An arginine on a short helix, set among valine and isoleucine side chains, marked this site on Acb1, an anti-CBASS protein from Alphaproteobacteria. Its long side chain offered a binder both a positive charge to pair with and a hydrocarbon stalk to lean on. The starting binder was a 71-residue miniprotein. All structures and binding effects here were computed predictions, with no experimental measurements behind them.

Target sequence: MLTVVRPLANADVVADWARSAGFDDIVPSNWHVTIAKTFEVVDVASLTPDASVLVVPASPGRFIARMGGIIALMFRSVPIATRHRVFRIAGADWEHRDFRPHVTLAVDDRRQLDGVAPFAGDLVFGGEIWSP

Starting binder: QRRIDLTPAVLDRLYRLIAPSGDEEADDIFIRILEKFEDGDNASAAELLERIAERTGDEEARRLVERILNQ

Predicted complex (target, then binder):
């Protein structure tokens, strides 16, 4: 199985918001965005891990959502969506109909999410980490 | 005599040259290239490749795009 993630490099800034919003289930050093996750054979020899830092600037349209037993910060990033498609062209699949970038914040314990404002600052992601 | 072949290796190299720039319009053009290529619309993909070559400030990216268009 190939998993490609970018760790959240400014997790300490996001953690201040997350604590005030009640998200303390996941250690901030483990926060990340998943770019690809697949059991399919991928042409990895043709690809190189992207070591560059990727900044997702603060923007409208972020939200907090429940997804299959987790609570996540949902956000948009054209560069992340583009990278996901490069992996798809290289042979990866994706278990959902759409690719929706997110950072998993908590296990869903049915907590109230009404009125929780999403983190509004920059999301700074480190270089890609590939795991077989 | 143009043939457009966007292999995983070519796409990976192009992505790594374009994405660090932070140029939102170039990012939008690039994802559109992938969409048109996936749809089999090679004429639109080629037009968009010409646009990204004109826009990028990275000479290596420009040369790679020109090589793609002249295969």
């Amino acid at each position: 199985m190939l998993t490609v993630v970018r760790p959240l490099a400014n997790a300490d800034v996001v953690a201040d918001w997350a604590r005030s919003a009640g998200f303390d289930d996941i250690v901030p050093s483990n926060w990340h965005v998943t770019i690809a996750k697949t059991f399919e054979v991928v042409d990895v020899a043709s690809l190189t891990p992207d070591a560059s830092v990727l900044v997702v600037p603060a923007s409208p349209g972020r939200f907090i959502a429940r997804m299959g037993g987790i609570i996540a910060l949902m956000f948009r990033s054209v560069p992340i969506a583009t990278r996901h498609r490069v992996f798809r062209i290289a042979g990866a699949d994706w278990e959902h109909r759409d690719f929706r970038p997110h950072v998993t914040l908590a296990v869903d314990d049915r907590r109230q999410l009404d009125g929780v404002a999403p983190f509004a600052g920059d999301l700074v992601f480190g270089g890609e980490i590939w795991s077989p | 005599q143009r043939r457009i072949d966007l292999t995983p290796a070519v796409l990976d190299r192009l992505y790594r040259l374009i994405a660090p720039s932070g140029d939102e319009e170039a990012d939008d053009i690039f994802i559109r290239i992938l969409e048109k290529f996936e749809d089999g619309d090679n004429a639109s993909a080629a037009e968009l490749l010409e646009r990204i070559a004109e826009r990028t400030g990275d000479e290596e990216a420009r040369r790679l795009v020109e090589r793609i268009l002249n295969q």

The binder met the site with two helices. On the first, Asp12 and Tyr15 reached the target's Arg83 and nearby backbone, while Pro8 and Leu11 covered its Val86, Ile89 and Ala90. The second ran from the target's Val78 to that arginine, Arg85, which paired with the binder's Glu35 and Glu38. Every mutation was made in the binder, and each design was compared with its parent, the best design up to that point.

The first design changed Leu34 to Phe, and the modelled interface deteriorated sharply. Leucine had rested against the target's Arg85, but with phenylalanine no binding pose could be placed with confidence. The rigid ring may have been too bulky for that space.

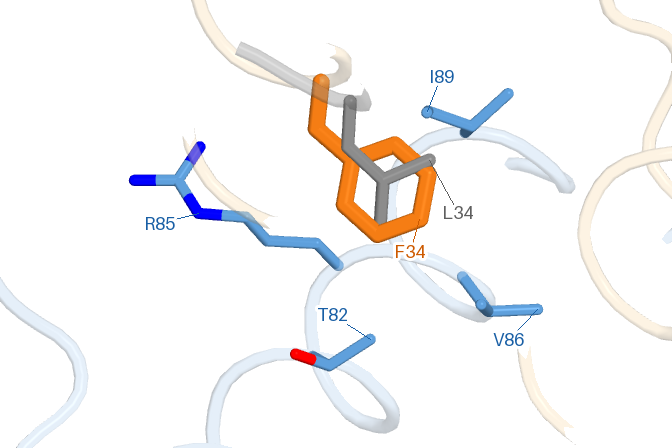
Leu34 to Phe near Thr82, Arg85, Val86 and Ile89, with the old side chain in gray, the new one in orange and target residues in blue. In every panel, a dashed line is a polar contact in that particular model; the text goes by what most predictions agree on, which may be fewer bonds.

Leu34 to Tyr, together with Glu38 to Ser, greatly decreased predicted affinity. The pair put a ring beside the target's Arg85 and removed a glutamate that had formed a salt bridge with it and touched Ile89. No reliable pose emerged, and the two effects could not be separated here.

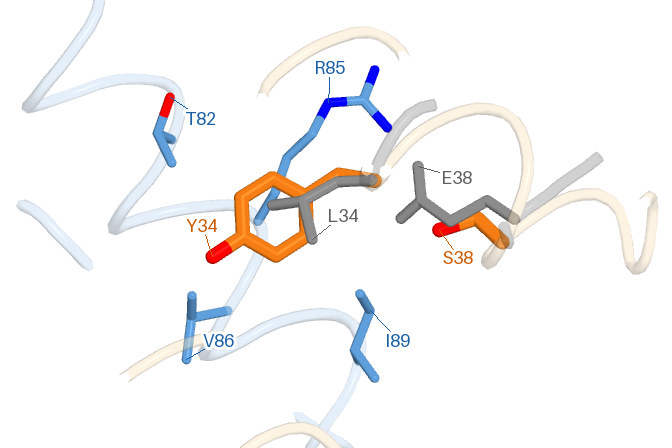
Leu34 to Tyr and Glu38 to Ser, with the target's Thr82, Arg85, Val86 and Ile89.

With Asp12 changed to Gln, predicted affinity fell steeply. The aspartate had lain against the target's Leu47, hydrogen-bonded to the backbone of Thr48 and formed a salt bridge with Arg83. Glutamine is longer and neutral, so it probably could not reproduce that arrangement, though its own placement was uncertain.

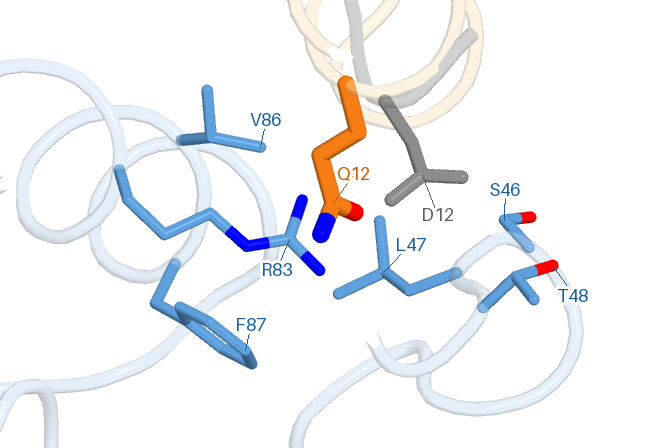
Asp12 to Gln, overlaid on the parent's pose, near the target's Leu47, Thr48 and Arg83.

Combining Ile18 to Val with Asp27 to Gln made the modelled interface deteriorate. Position 18 had no consistent target contact with either residue. Gln27 kept the aspartate's contact with the target's Pro79 but lost Val78, and the binder's Ile31 came away from Val78 and Ala81. Hydrogen bonds to the target's Thr48 rearranged, and the binder's Arg16 moved near the like-charged Arg83. Neither mutation could be blamed alone.

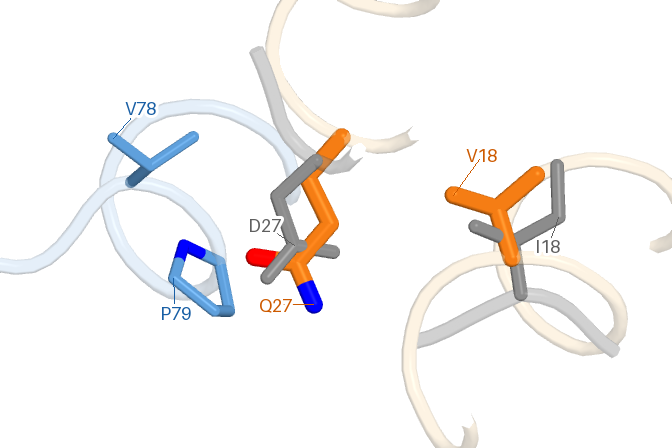
Asp27 to Gln and Ile18 to Val, with the target's Val78 and Pro79.

Tyr15 to His brought a large decrease in predicted affinity and left no dependable pose. Tyrosine had lain across the target's Thr82 and Arg83 while hydrogen-bonding to the backbone of Pro79. The smaller histidine probably lacked the reach to do both jobs.

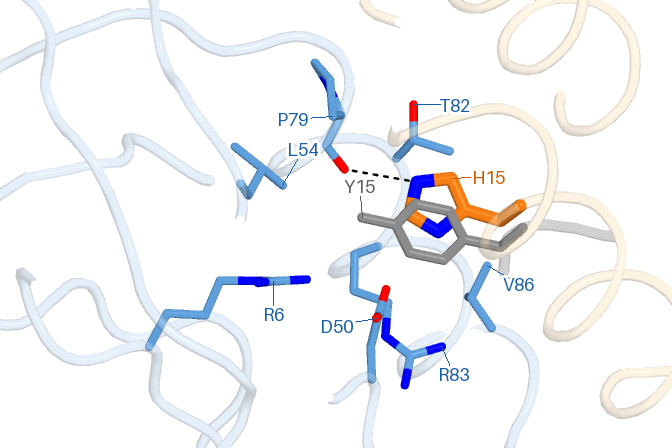
Tyr15 to His beside the target's Pro79, Thr82 and Arg83.

When Leu34 to Tyr was tried alone, the modelled interface deteriorated severely. Leucine's contact with the target's Arg85 gave way to an uncertain pose, even with the binder's Glu38 intact. Both aromatic residues had now fared alike, suggesting little room for a ring.

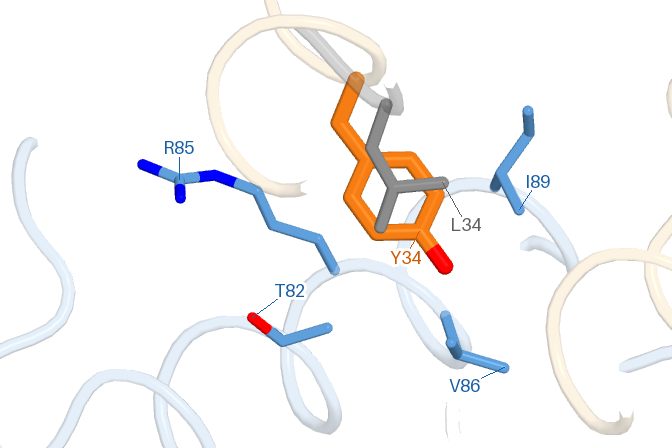
Leu34 to Tyr among the target's Thr82, Arg85, Val86 and Ile89.

Changing Leu6 to Ile decreased predicted affinity dramatically. This binder loop residue had made no regular contact with the target, so contacts did not explain the loss of a credible pose. Branching next to the backbone may have disturbed the loop leading into the first helix.

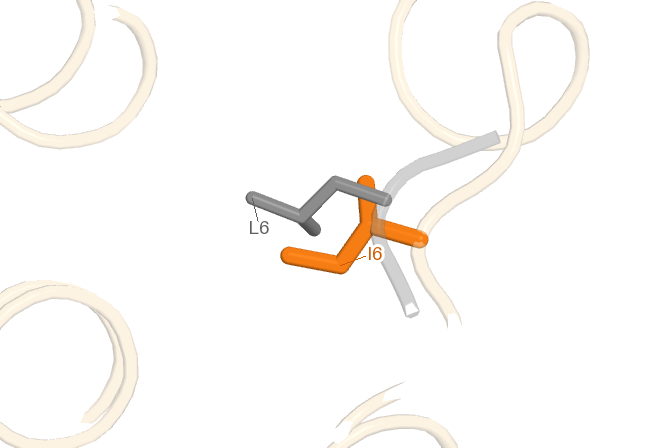
Leu6 to Ile, with no target residue close enough to be drawn.

The modelled interface deteriorated heavily with Asp27 to Ser. Aspartate had sat against the target's Val78 and Pro79, whereas the serine design found no convincing pose. Serine may have been too small to support this end of the interface.

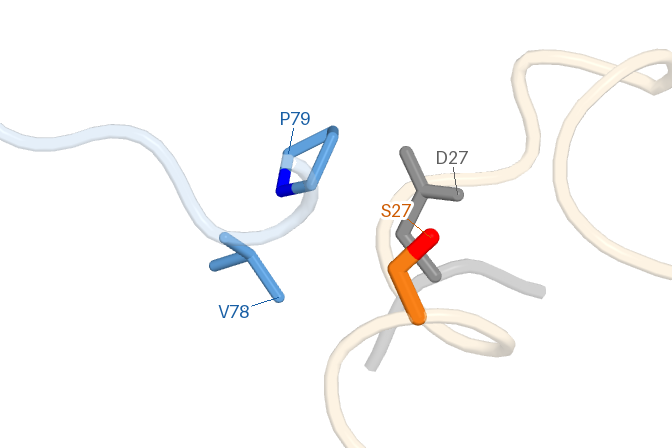
Asp27 to Ser next to the target's Val78 and Pro79.

A design carrying Leu6 to Val and Tyr15 to Arg showed a steep drop in predicted affinity. It placed another β-branched residue in the binder's loop and replaced the ring lying on the target's Thr82 and Arg83 with a positive charge. Either could have caused the uncertain pose.

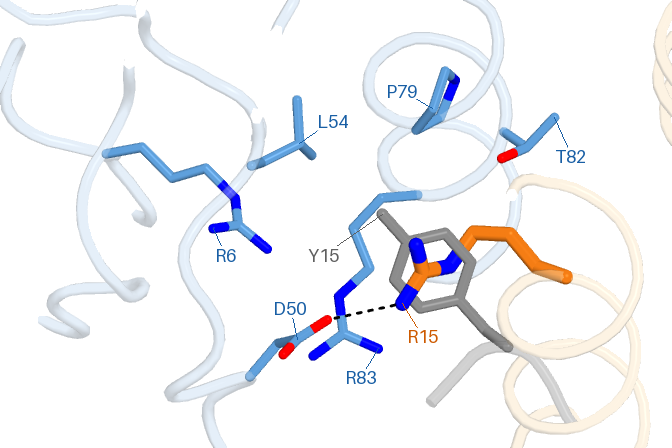
Tyr15 to Arg near the target's Asp50, Pro79, Thr82 and Arg83.

Ile31 to Leu increased predicted affinity. Isoleucine had touched the target's Val78 and Ala81, while leucine touched Val78 and Thr82. Moving the branch farther from the backbone apparently suited this shallow patch, even though the binder's Leu34 lost contact with Arg85. This design became the parent.

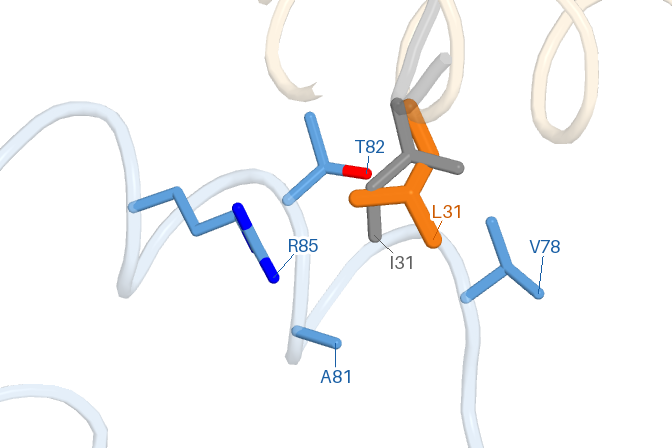
Ile31 to Leu with the target's Val78, Ala81, Thr82 and Arg85.

Pairing Ala9 to Glu with Tyr15 to Asp caused a large deterioration of the modelled interface, and no trustworthy pose was found. Alanine had sat against the target's Ser46, and tyrosine had spanned Pro79, Thr82 and Arg83. A short acid would leave much of that span bare, but the mutation at position 9 may also have contributed.

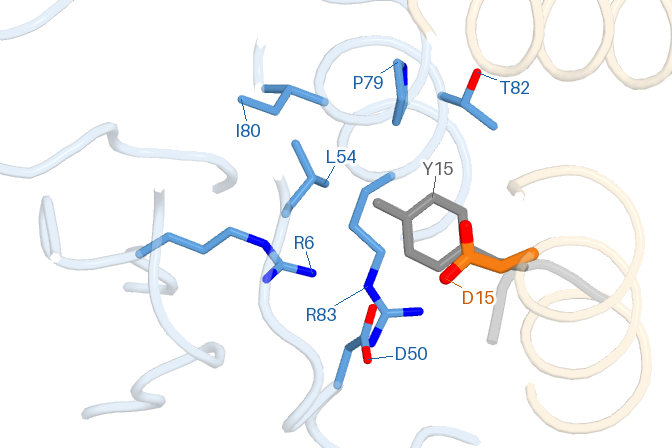
Tyr15 to Asp, overlaid on the parent's pose, near the target's Pro79, Thr82 and Arg83.

Predicted affinity decreased sharply with Ala9 to Gln. Glutamine kept alanine's contact with the target's Ser46 and added a hydrogen bond to it, so the contacts did not account for the result. An exposed hydrogen bond often gains little, because water can satisfy the same groups.

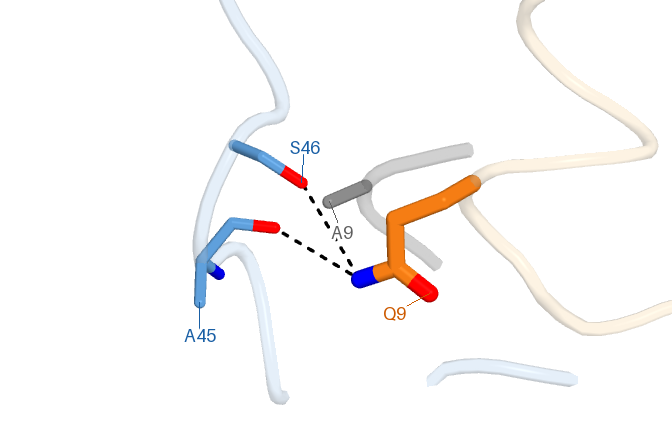
Ala9 to Gln beside the target's Ala45 and Ser46.

Asp27 to Gln, now by itself, improved the modelled interface. Where aspartate had pressed against the target's Val78 and Pro79, glutamine only grazed them and Thr82. The gain may have come elsewhere: the binder's Arg16 formed hydrogen bonds to the backbone of the target's Thr48 and Pro49 and a salt bridge with Asp50, although the binder's Pro20 left the target's Ser52. The earlier design with Gln27 had differed at both positions 18 and 31, so either could explain the contrast. Gln27 joined Leu31 in the parent.

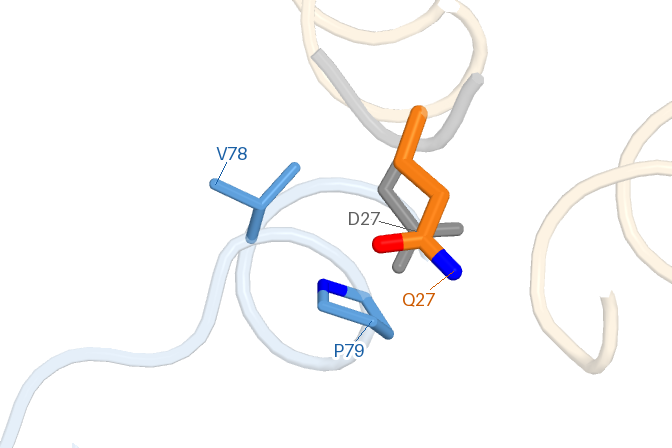
Asp27 to Gln near the target's Val78 and Pro79.

Replacing Glu35 with Trp left predicted affinity essentially unchanged. Glutamate had lain along the target's Arg85 and formed a salt bridge with it, while tryptophan merely brushed it. That charge pair therefore seemed dispensable. The parent kept Glu35.

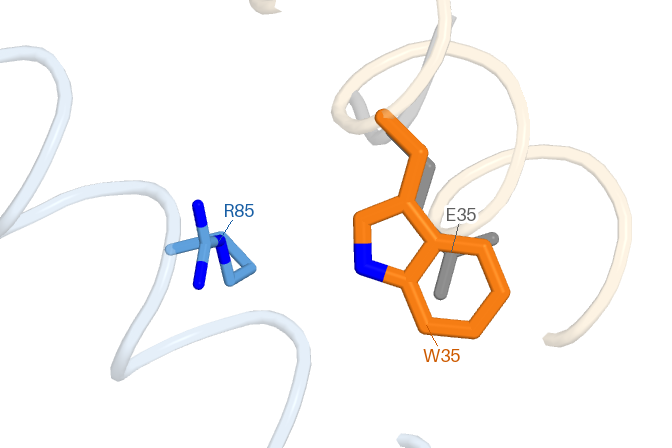
Glu35 to Trp beside the target's Arg85.

With Glu35 to Asp, the modelled interface deteriorated. The shorter acid retained the salt bridge to the target's Arg85 but no longer lay against it. Elsewhere, the binder's Gln27 settled onto the target's Pro79 and its Phe37 lost Ile89. Holding the charge pair with a shorter side chain may have pulled the helix out of position.

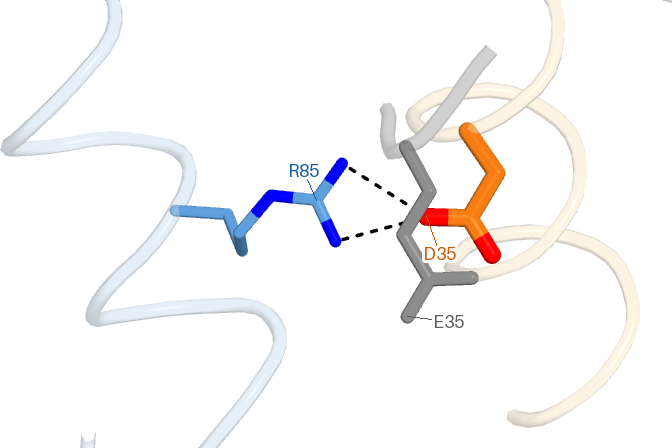
Glu35 to Asp beside the target's Arg85.

Glu38 to Asp produced a large decrease in predicted affinity. The salt bridge to the target's Arg85 survived, but the contact with Ile89 did not. Glutamate's extra methylene probably let it reach the charge and cover the hydrophobic neighbour at once.

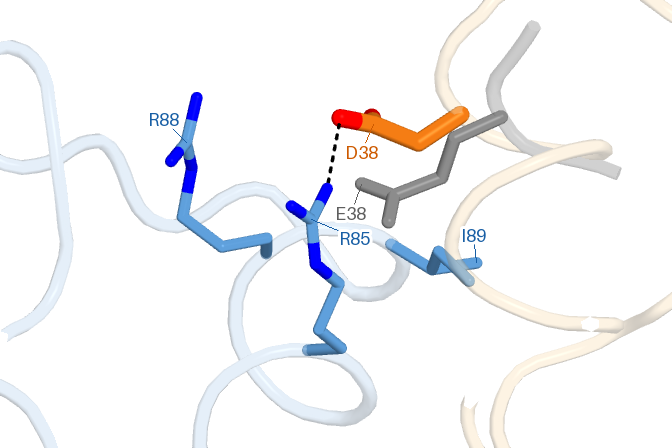
Glu38 to Asp with the target's Arg85, Arg88 and Ile89.

The modelled interface held about steady with Asp28 to Glu. Aspartate had scarcely reached the target's Val78, and the longer glutamate rested on it. That added contact was apparently too little to matter, and the parent stayed as it was.

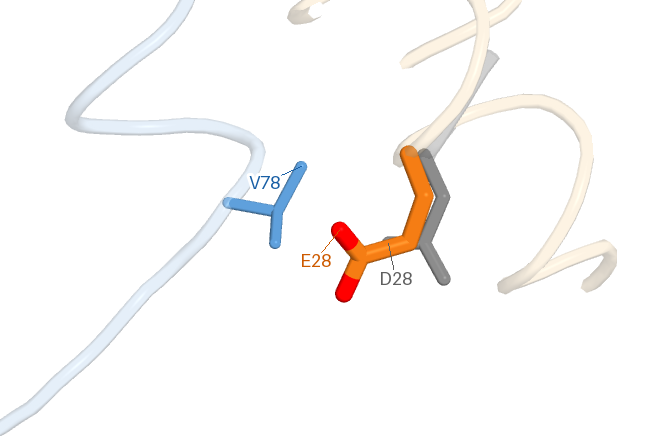
Asp28 to Glu next to the target's Val78.

Predicted affinity increased when Ala19 was changed to Met. Alanine had only skimmed the target's Pro79, whereas methionine lay against both Pro79 and Thr82. Its flexible, nonpolar chain probably filled space that alanine had left open. Met19 was carried forward.

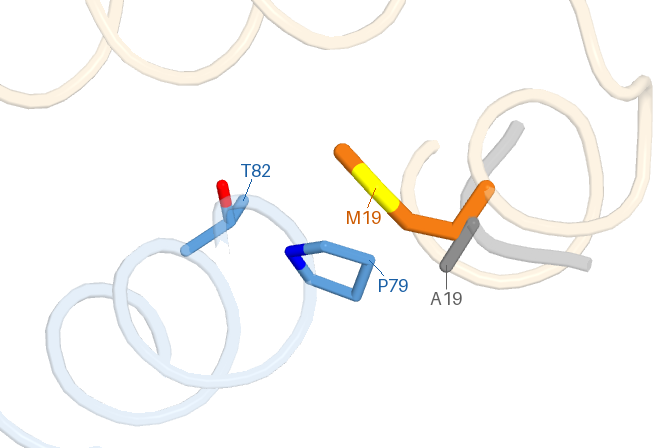
Ala19 to Met with the target's Pro79 and Thr82.

Asp28 to Glu combined with Glu35 to Leu improved the modelled interface. Glu28 again reached the target's Val78. In this parent Glu35 lay against the target's Arg85 without a salt bridge, and leucine kept that contact with a nonpolar side chain suited to arginine's stalk. Glu28 alone had made little difference on an earlier parent, which hinted at a role for leucine, but Leu35 was never tested separately. Both mutations were kept.

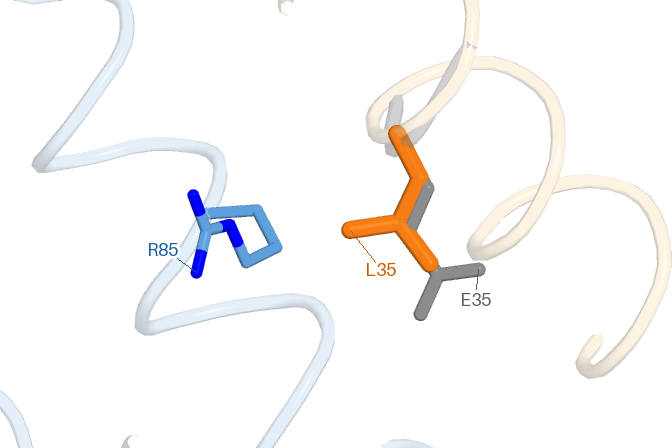
Glu35 to Leu beside the target's Arg85.

That design was the best overall, carrying Ala19 to Met, Asp27 to Gln, Asp28 to Glu, Ile31 to Leu and Glu35 to Leu. Its predicted affinity was far higher than that of the starting binder, and its interface was modelled with confidence.

Final binder: QRRIDLTPAVLDRLYRLIMPSGDEEAQEIFLRILLKFEDGDNASAAELLERIAERTGDEEARRLVERILNQ

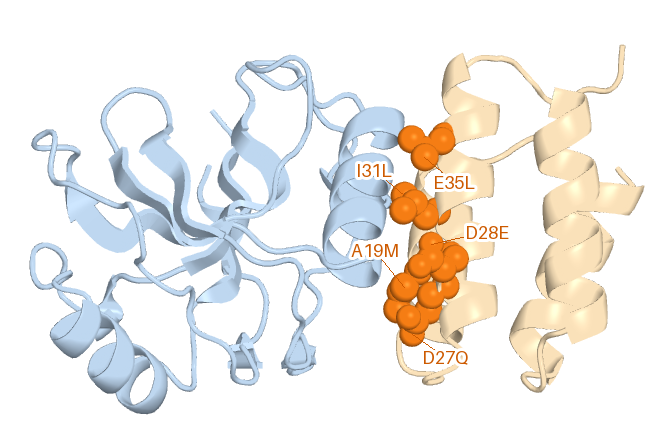
The final complex, with the target in pale blue, the binder in pale orange and the side chains that differ from the start as orange spheres.

For this target, the predictions favored a nonpolar face held by a few well-placed polar groups. On the binder's first helix, those were Asp12, linking the target's Arg83 and Thr48 backbone, and Tyr15, covering Thr82 and Arg83 while bonding to the Pro79 backbone. The binder's Arg16 engaged the target loop from Thr48 to Asp50, and its Pro8 and Leu11 covered the patch around Val86, though these three were never varied.

Around the target's Val78, Pro79 and Thr82, the predictions favored methionine at binder position 19 and leucine at 31, with glutamine at 27 helping in that Leu31 setting when Ile18 was retained. Beside the target's Arg85, they favored leucine at 34 and a full-length glutamate at 38 that also reached Ile89. Position 35 needed no charge, and took leucine alongside Glu28. They argued against aromatic rings at 34, shortened acids at 35 or 38, serine at 27, and the replacements tried for Leu6, Ala9, Asp12 and Tyr15. Keeping a salt bridge or adding a hydrogen bond was not enough by itself to preserve predicted affinity.